# Fitting a helical binder to the charged loops of a DUF306 protein

Charged side chains and exposed backbone are awkward things to bind. Both are comfortable in water, and a binder that covers them has to replace the hydrogen bonds it takes away. That is the problem posed by this site on a DUF306 domain-containing protein from Hyphomicrobiales, where a loop rich in basic residues lies near another carrying glutamate, glycines and a phenylalanine.

Target sequence: MTKTAAALALLLSLGASSAHAAPAGKPDFLGKWTIVSSQPAPWSKPGGKPVASDLKALIGHDVTFRKDRIDAPSPLRCRKPHYEIKAYTPDLLFQGSLTDPDKQATALGYGKSMATLETGCEGAFDFHFLDNDSAMFGLNNRLYRLERKKP

The starting design, a 94-residue minibinder: LEELVKLLEEYLEDPDVPDEVKEDIEKTLEELAQIAEEGKKEGKSEKDVLKEQVMVVYLLAQAVEDNEDVPDEIYDEFQKEAKAFREELRAVIA

A model of the two together, with the target as the first chain:
Amino acid sequence: MTKTAAALALLLSLGASSAHAAPAGKPDFLGKWTIVSSQPAPWSKPGGKPVASDLKALIGHDVTFRKDRIDAPSPLRCRKPHYEIKAYTPDLLFQGSLTDPDKQATALGYGKSMATLETGCEGAFDFHFLDNDSAMFGLNNRLYRLERKKP
Amino acid sequence: LEELVKLLEEYLEDPDVPDEVKEDIEKTLEELAQIAEEGKKEGKSEKDVLKEQVMVVYLLAQAVEDNEDVPDEIYDEFQKEAKAFREELRAVIA
Repeated sequence: MTKTAAALALLLSLGASSAHAAPAGKPDFLGKWTIVSSQPAPWSKPGGKPVASDLKALIGHDVTFRKDRIDAPSPLRCRKPHYEIKAYTPDLLFQGSLTDPDKQATALGYGKSMATLETGCEGAFDFHFLDNDSAMFGLNNRLYRLERKKP
Repeated sequence: LEELVKLLEEYLEDPDVPDEVKEDIEKTLEELAQIAEEGKKEGKSEKDVLKEQVMVVYLLAQAVEDNEDVPDEIYDEFQKEAKAFREELRAVIA
């Protein structure tokens, strides 16, 4: 009976695994998302400091993918998107910046194939989906996490 | 890359390109050349040089995106060539 509390902890682990292990097919990416967190990129030097202005400009701010534009903070905005969803392997994530792609993709919660949004705007980044409701993009040696903002 | 650089050099002489964007283009062309030169000296692979150069082009693309005075025709041409350059990196990675 006390093992039931341990099973509850396992259920949380399974939920987390399930959330970021599932390959997304063609996510319905349109709508509002929030940049919720960041972490040092796997290729960055340990102890590197983030660009403080990037953190302030991005964390807590929304990215809205519309059919005809992306409403977002300056580095991500786009006035004429041409969206494509493609399947990326780990070696293609983050413009090929992963130094040990299979291991690093797995450590981030990715699989062998990741749905990736190419925006068609070369000032905006590719968004690599962990699942239908979360994605990541890279900027200045950091990875930023994007989560769907739902009612 | 070669087509993108030719286009950017044309933009430096184009009166429809805002002066602020021309300054960004000059910085970009200089950085692209420096990355290539340093990469050659350091024995970097073509892939590693292209990765660095793609990031410089991203920064220019952000500046172009943020400038309301860039005519649609110039914006569209730049996006096409910048995308073609990024596809070169993809082909090298694959």

The binder meets the target with its third and fourth helices. Each variant is made from the best design so far, called the baseline, and compared with it. Every structure and outcome here comes from computation, and none is measured.

## 1. Might the E87K variant be expected to bind the target more poorly?

Prediction: No, binding should be similar.

Glu87, on the binder's fourth helix, sits near the like charge of the target's Glu118. Lysine removes that pairing but finds no lasting partner of its own, which suggests that the repulsion costs little. The starting design remains the baseline.

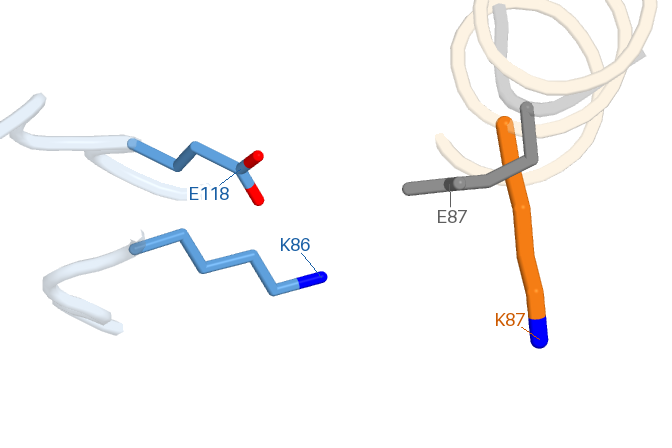
E87K beside the target's Lys86 and Glu118, with the old side chain gray, the new one orange and target residues blue. Each close-up shows one of several predicted models, with close polar atoms joined by dashes; the description keeps to bonds found in a majority of the models.

## 2. Does Y75M hurt binding?

Prediction: Yes, it hurts binding badly.

Tyr75, on the fourth helix, rests against the target's Arg79 and Lys80. With methionine there, the binder has no reliable modelled position on the target. A broad, rigid ring probably supports those long basic side chains better than a thin, flexible chain can. Tyrosine stays.

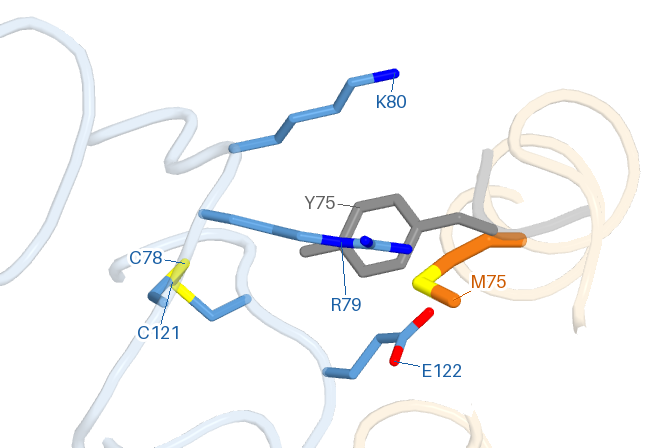
Y75M with the target's Arg79, Lys80 and Glu122.

## 3. Are E65Y, D66W and Y75I tolerated together without loss of affinity?

Prediction: No, much of the affinity is lost.

All three positions face the target's basic loop. On the third helix, Glu65 lies along Arg77, Cys78 and Arg79 and hydrogen-bonds to the Arg79 backbone, while Asp66 forms a salt bridge with Arg77. The variant trades both acids for aromatics, removes the Tyr75 ring and yields no trustworthy complex. Any of these changes could be responsible, and none is kept.

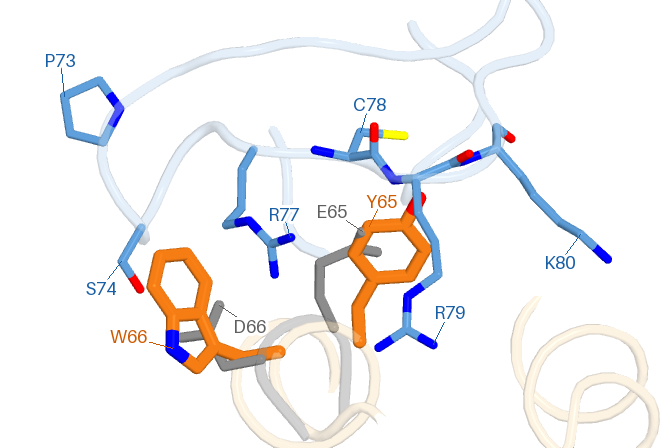
E65Y and D66W, laid onto the earlier design's pose, with the target's Arg77, Cys78 and Arg79.

## 4. Does I93N strengthen the binder's hold on the target?

Prediction: No, binding gets weaker.

Ile93, at the end of the fourth helix, packs against Asp91 and Leu92 in a target helix. Asparagine is similar in size but polar, so it probably makes a poor neighbour for the leucine. The variant's placement is uncertain, and isoleucine is retained.

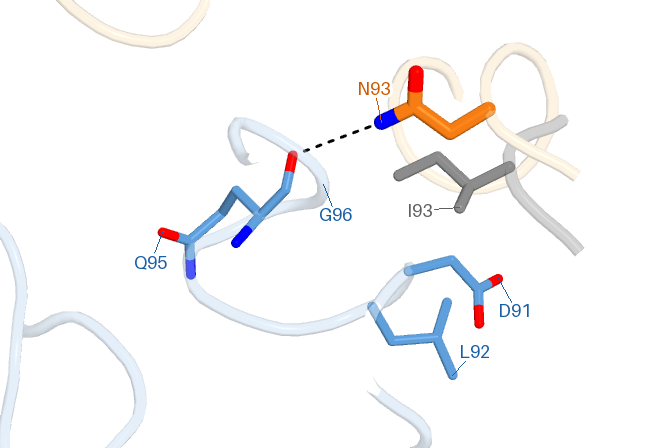
I93N near the target's Asp91 and Leu92.

## 5. Do K27E and Q79N damage the interface?

Prediction: No, they likely benefit binding.

Position 27, on the binder's second helix, has no steady target contact before or after. On the fourth helix, Asn79 keeps the hydrogen bond that Gln79 makes to the backbone of the target's Glu122, using a shorter side chain.

Further along, the binder's Lys83 gains a salt bridge with the target's Glu118, and its Glu87 gains one with the target's Lys86, although Glu65 stops packing against Arg79. The helix may be settling a little differently, but the credit cannot be divided between the mutations. Both enter the baseline.

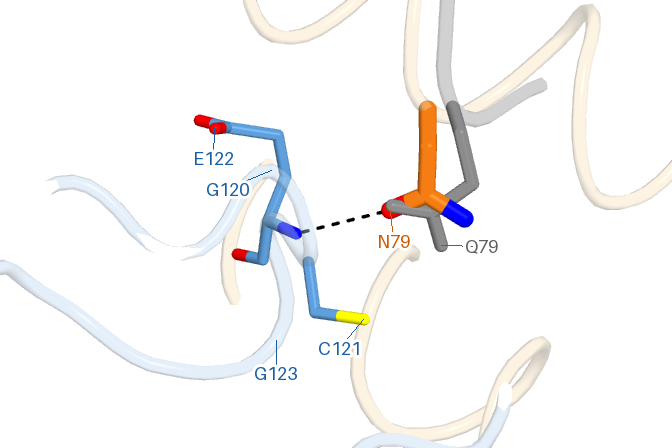
Q79N beside the target's Gly120, Cys121, Glu122 and Gly123.

## 6. Is the A61G variant a stronger or weaker binder than the baseline?

Prediction: Weaker.

The methyl group of Ala61, on the third helix, packs against the target's Glu122. Glycine only grazes Glu122 and Gly123, and the salt bridge from the binder's Lys83 to Glu118 disappears too. Glycine also makes helices less stable, so the cost may combine lost packing with a looser backbone. Alanine stays.

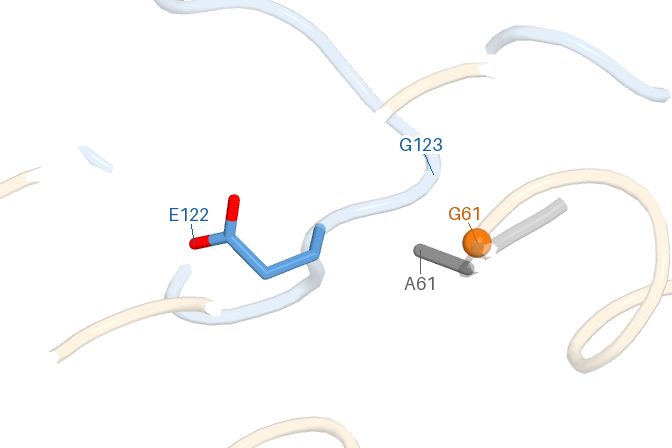
A61G next to the target's Glu122 and Gly123.

## 7. Might a variant with E65D, D66E and K83M be expected to bind more poorly?

Prediction: Yes, far poorer binding is expected.

Swapping the binder's two acids preserves their charge but alters their reach toward the target's Arg77 and the Arg79 backbone. Meanwhile, methionine cannot replace the salt bridges from Lys83 to the target's Glu84 and Glu118. No dependable arrangement emerges to show whether reach or lost charge matters more, and the baseline stands.

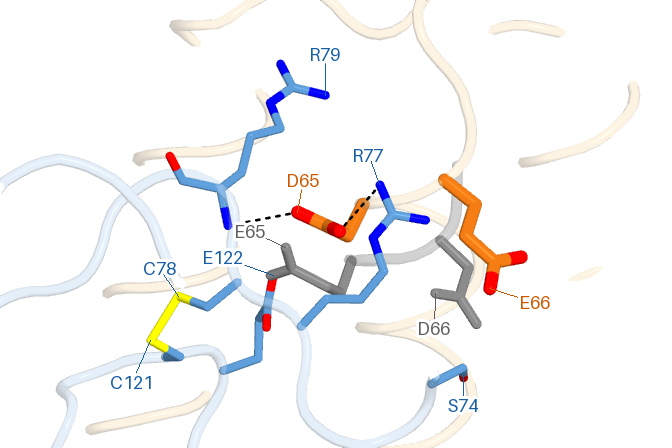
E65D and D66E with the target's Ser74, Arg77, Cys78 and Arg79.

## 8. Do E65Y and A82D hurt binding?

Prediction: Yes, they hurt it severely.

Ala82, on the fourth helix, packs against the target's Glu122, so aspartate here would put one acid against another. Tyr65 also brings a bulky ring to where glutamate hydrogen-bonds with the Arg79 backbone. Both are plausible problems, but the modelled complex is too uncertain to confirm either. The pair is dropped.

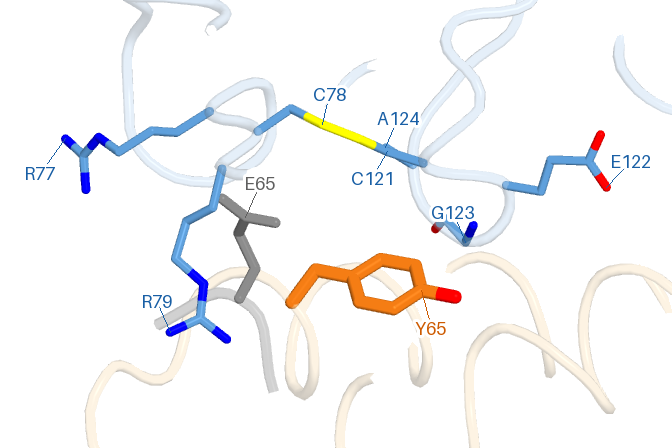
E65Y with the target's Arg77, Cys78, Arg79 and Glu122.

## 9. Is Y58R tolerated without loss of affinity?

Prediction: Yes, and affinity even improves.

In the baseline, Tyr58 on the third helix lies against the target's Gly123, Ala124 and Phe125. Arginine still packs on Gly123 and Phe125 and adds a hydrogen bond to the target's Gln95. The binder's Gln62 also gains a hydrogen bond to the Gly123 backbone.

Arginine seems to suit this mixed surface because its flat guanidinium group can pack somewhat like a ring while donating hydrogen bonds in several directions. Y58R joins the baseline.

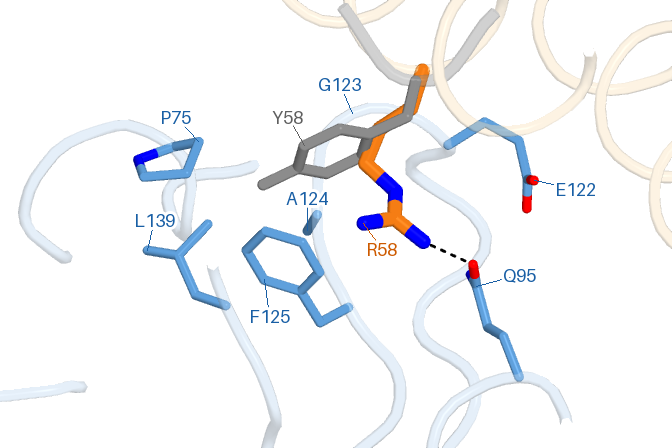
Y58R among the target's Gln95, Gly123, Ala124 and Phe125.

## 10. Do R58W, E65Q and R86Q strengthen the binder's hold?

Prediction: No, binding gets much weaker.

Tryptophan replaces the arginine that reaches the target's Gln95, and Gln65 removes a negative charge beside the basic loop. On the fourth helix, Gln86 cannot form the salt bridges that Arg86 makes with the target's Glu122 and Asp126. The variant has no convincing docked position, and the individual costs are unknown. All three mutations are discarded.

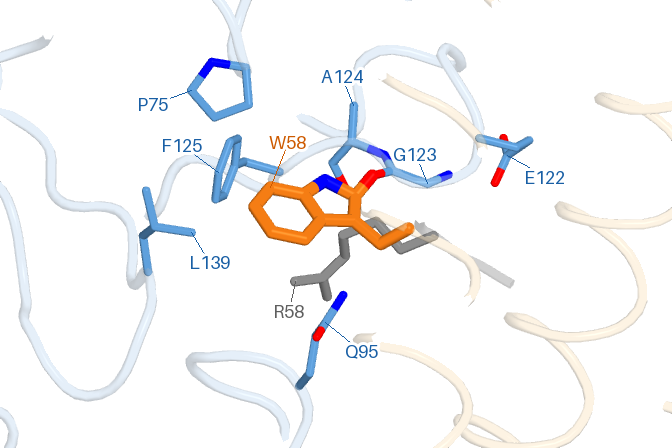
R58W with the target's Gln95, Gly123, Ala124 and Phe125.

## 11. Do Y75D and N79Y damage the interface?

Prediction: Yes, binding likely suffers a great deal.

Aspartate at position 75 complements the charge of the target's Arg79 and Lys80, but gives up the ring that packs against them. Tyrosine at binder position 79 replaces the small amide bonded to the Glu122 backbone. The binder's placement becomes doubtful. This fits the earlier loss with Y75M, though N79Y may contribute, and neither is kept.

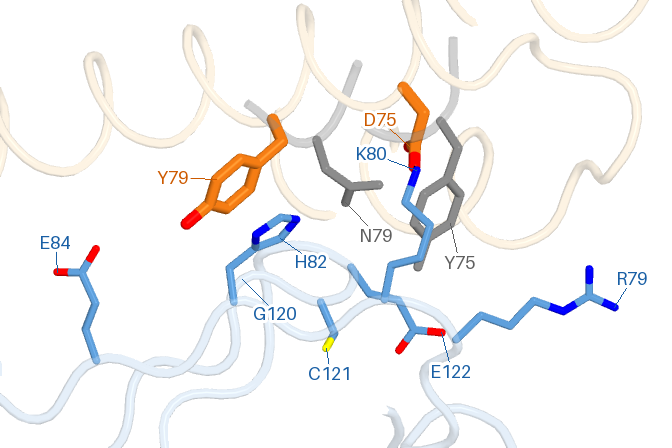
Y75D and N79Y with the target's Arg79, Lys80 and Glu122.

## 12. With Q34E, M55L and E68D, is the binder stronger or weaker than the baseline?

Prediction: Stronger.

In the loop after the third helix, Glu68 only brushes the target's Arg79, whereas the shorter Asp68 forms a salt bridge with it. Position 55, on the third helix, trades a faint contact with Gln95 for one with Phe125. Position 34, on the second, has no steady target contact either way.

The binder's Val54 now packs on Phe125, and Arg58 gains hydrogen bonds to the backbone of Gly123 and Gly138, while Lys51 loses its packing on Gly96. The new salt bridge is an appealing explanation, but it is not tested alone. All three mutations carry forward.

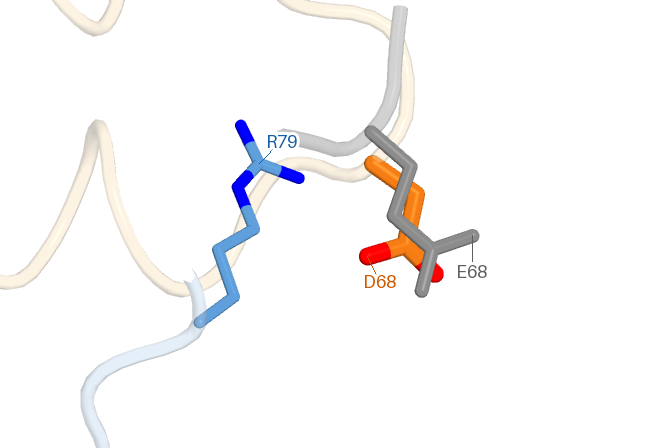
E68D beside the target's Arg79.

## 13. Might a variant with V54W, Q62R and A82I be expected to bind more poorly?

Prediction: Yes, it should bind far more poorly.

Each mutation enlarges a binder side chain. Trp54 packs on the target's Gly123 and Ala124 instead of Phe125. Arg62 gives up glutamine's hydrogen bond to Gly123, but bonds to the backbone of Ser74 and Pro75 and forms a salt bridge with Glu122. Ile82 loses alanine's contact with Glu122.

Arg58, meanwhile, loses its hydrogen bonds to Gly123 and Ala124. The extra bulk may disturb a close fit that the new contacts cannot make up for. The baseline is unchanged.

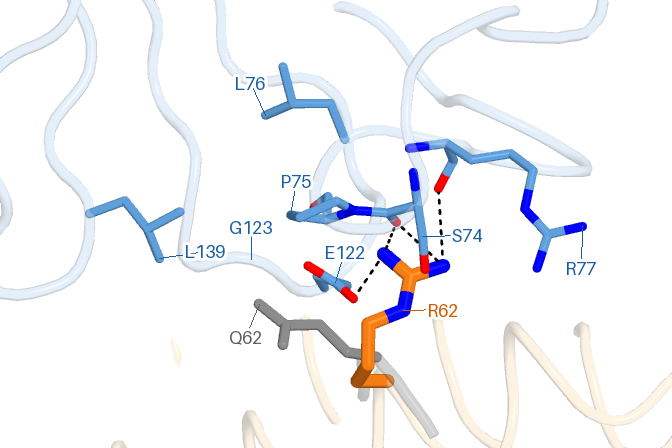
Q62R with the target's Ser74, Pro75, Glu122 and Gly123.

## 14. Do D68E and A91E hurt binding?

Prediction: Yes, they hurt binding.

Restoring glutamate at binder position 68 reduces the salt bridge with the target's Arg79 to a glancing contact. Position 91, on the binder's fourth helix, has no steady partner with either residue. Arg58 also loses its backbone bonds to Ala124 and Gly138. The result supports aspartate at 68, though A91E may share the blame. Neither mutation stays.

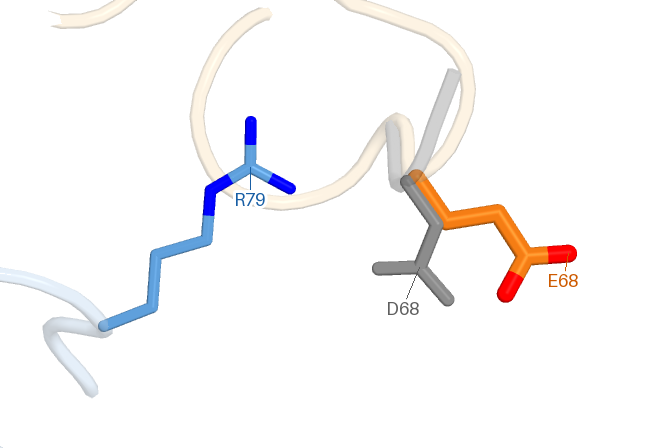
D68E beside the target's Arg79.

## 15. Is E9K tolerated without loss of affinity?

Prediction: No, affinity drops sharply.

Position 9 lies on the binder's first helix, and neither residue makes steady contact with the target. Yet Arg58 loses its hydrogen bonds to Gly123 and Ala124, and Asp66 loses one to the target's Ser74. The contacts do not explain how this charge reversal acts from a distance. Glutamate is retained.

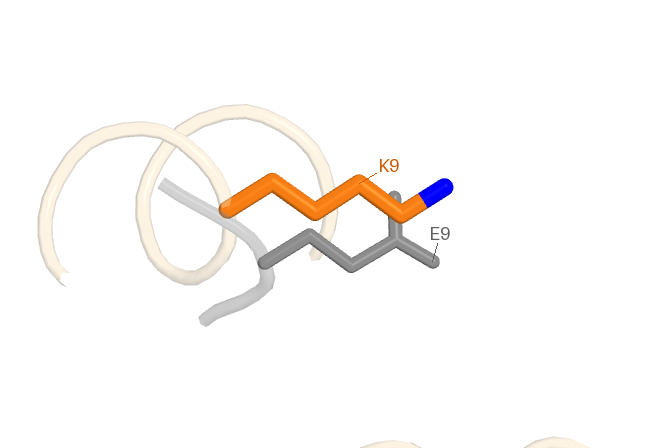
E9K, with no target residue close enough to be drawn.

## 16. Do E65M, D66N and R86Q strengthen the binder's hold?

Prediction: No, binding weakens greatly.

Met65 cannot make glutamate's hydrogen bond to the target's Arg79 backbone and only skims the nearby loops. Asn66 hydrogen-bonds to Ser74 and Arg77, but the salt bridge is gone. Gln86 keeps just faint contacts, where arginine pairs with Glu122 and Asp126, bonds to Gln95 and packs on Phe125.

A new salt bridge from the binder's Asp72 to Arg79 apparently cannot offset neutralizing these positions together. The variant is set aside.

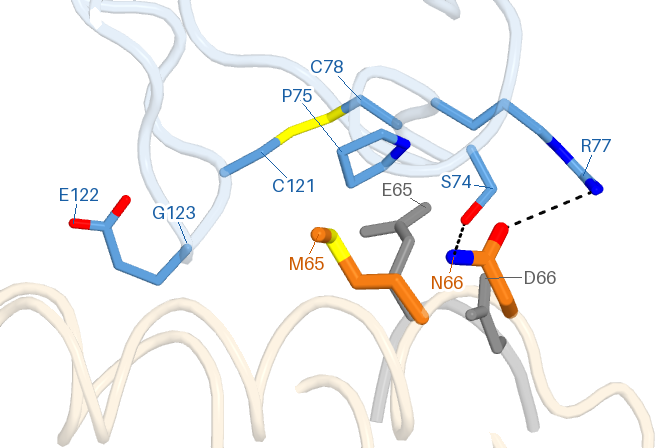
E65M and D66N with the target's Ser74, Arg77, Cys78 and Glu122.

## 17. Do R58K and R86K damage the interface?

Prediction: Yes, binding likely suffers heavily.

Both mutations preserve charge. Lys58 still packs on the target's Gly123 and Phe125 and bonds to the Ala124 backbone, but trades the bonds to Gly123 and Gly138 for one to Glu122. Lys86 on the binder keeps the salt bridges with Glu122 and Asp126, yet loses Gln95 and Phe125.

Arginine's flat shape and wider spread of hydrogen bond donors probably matter at one or both positions. Both arginines stay.

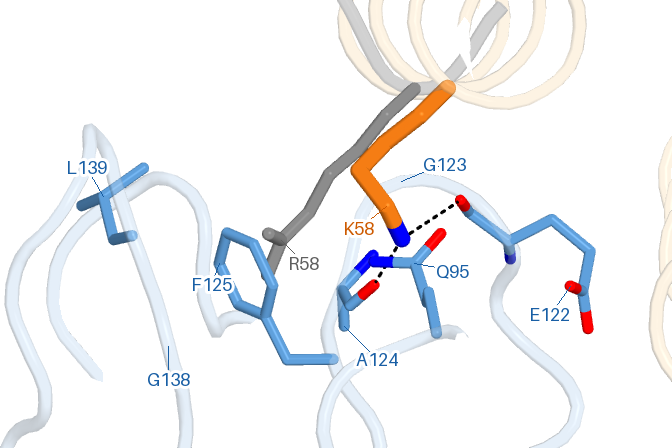
R58K with the target's Glu122, Gly123, Ala124, Phe125 and Gly138.

## What this target wants from a binder

The best design is variant 12, which carries K27E, Q34E, M55L, Y58R, E68D and Q79N. It is predicted to bind far better than the starting design, with a confidently modelled interface.

Final sequence: LEELVKLLEEYLEDPDVPDEVKEDIEETLEELAEIAEEGKKEGKSEKDVLKEQVLVVRLLAQAVEDNDDVPDEIYDEFNKEAKAFREELRAVIA

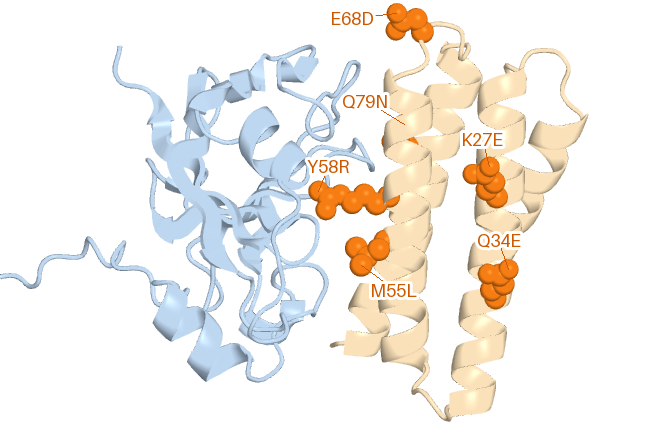
The final complex, with the target pale blue, the binder pale orange and side chains that differ from the start as orange spheres.

Around the target's Glu122 to Asp126 stretch, the predictions favor arginines at binder positions 58 and 86, which combine hydrogen bonding with packing on Phe125. Small residues suit the close approach to Glu122, with alanine at 61 and 82 and asparagine bonding to the backbone from 79. Nearby, Lys83 and Arg90 pair with the target's Glu118.

Along the target's Arg77 to Lys80 loop, they favor the binder's Glu65, Asp66 and Asp68, together with an aromatic ring at 75. At the end of the fourth helix, hydrophobic Ile93 suits the target's Leu92.

Single mutations argue against methionine at 75, glycine at 61, asparagine at 93 and lysine at the distant position 9. Combined mutations suggest, less firmly, avoiding extra bulk near the Glu122 loop, neutralizing the salt-bridging residues, or treating side chains of equal charge as interchangeable.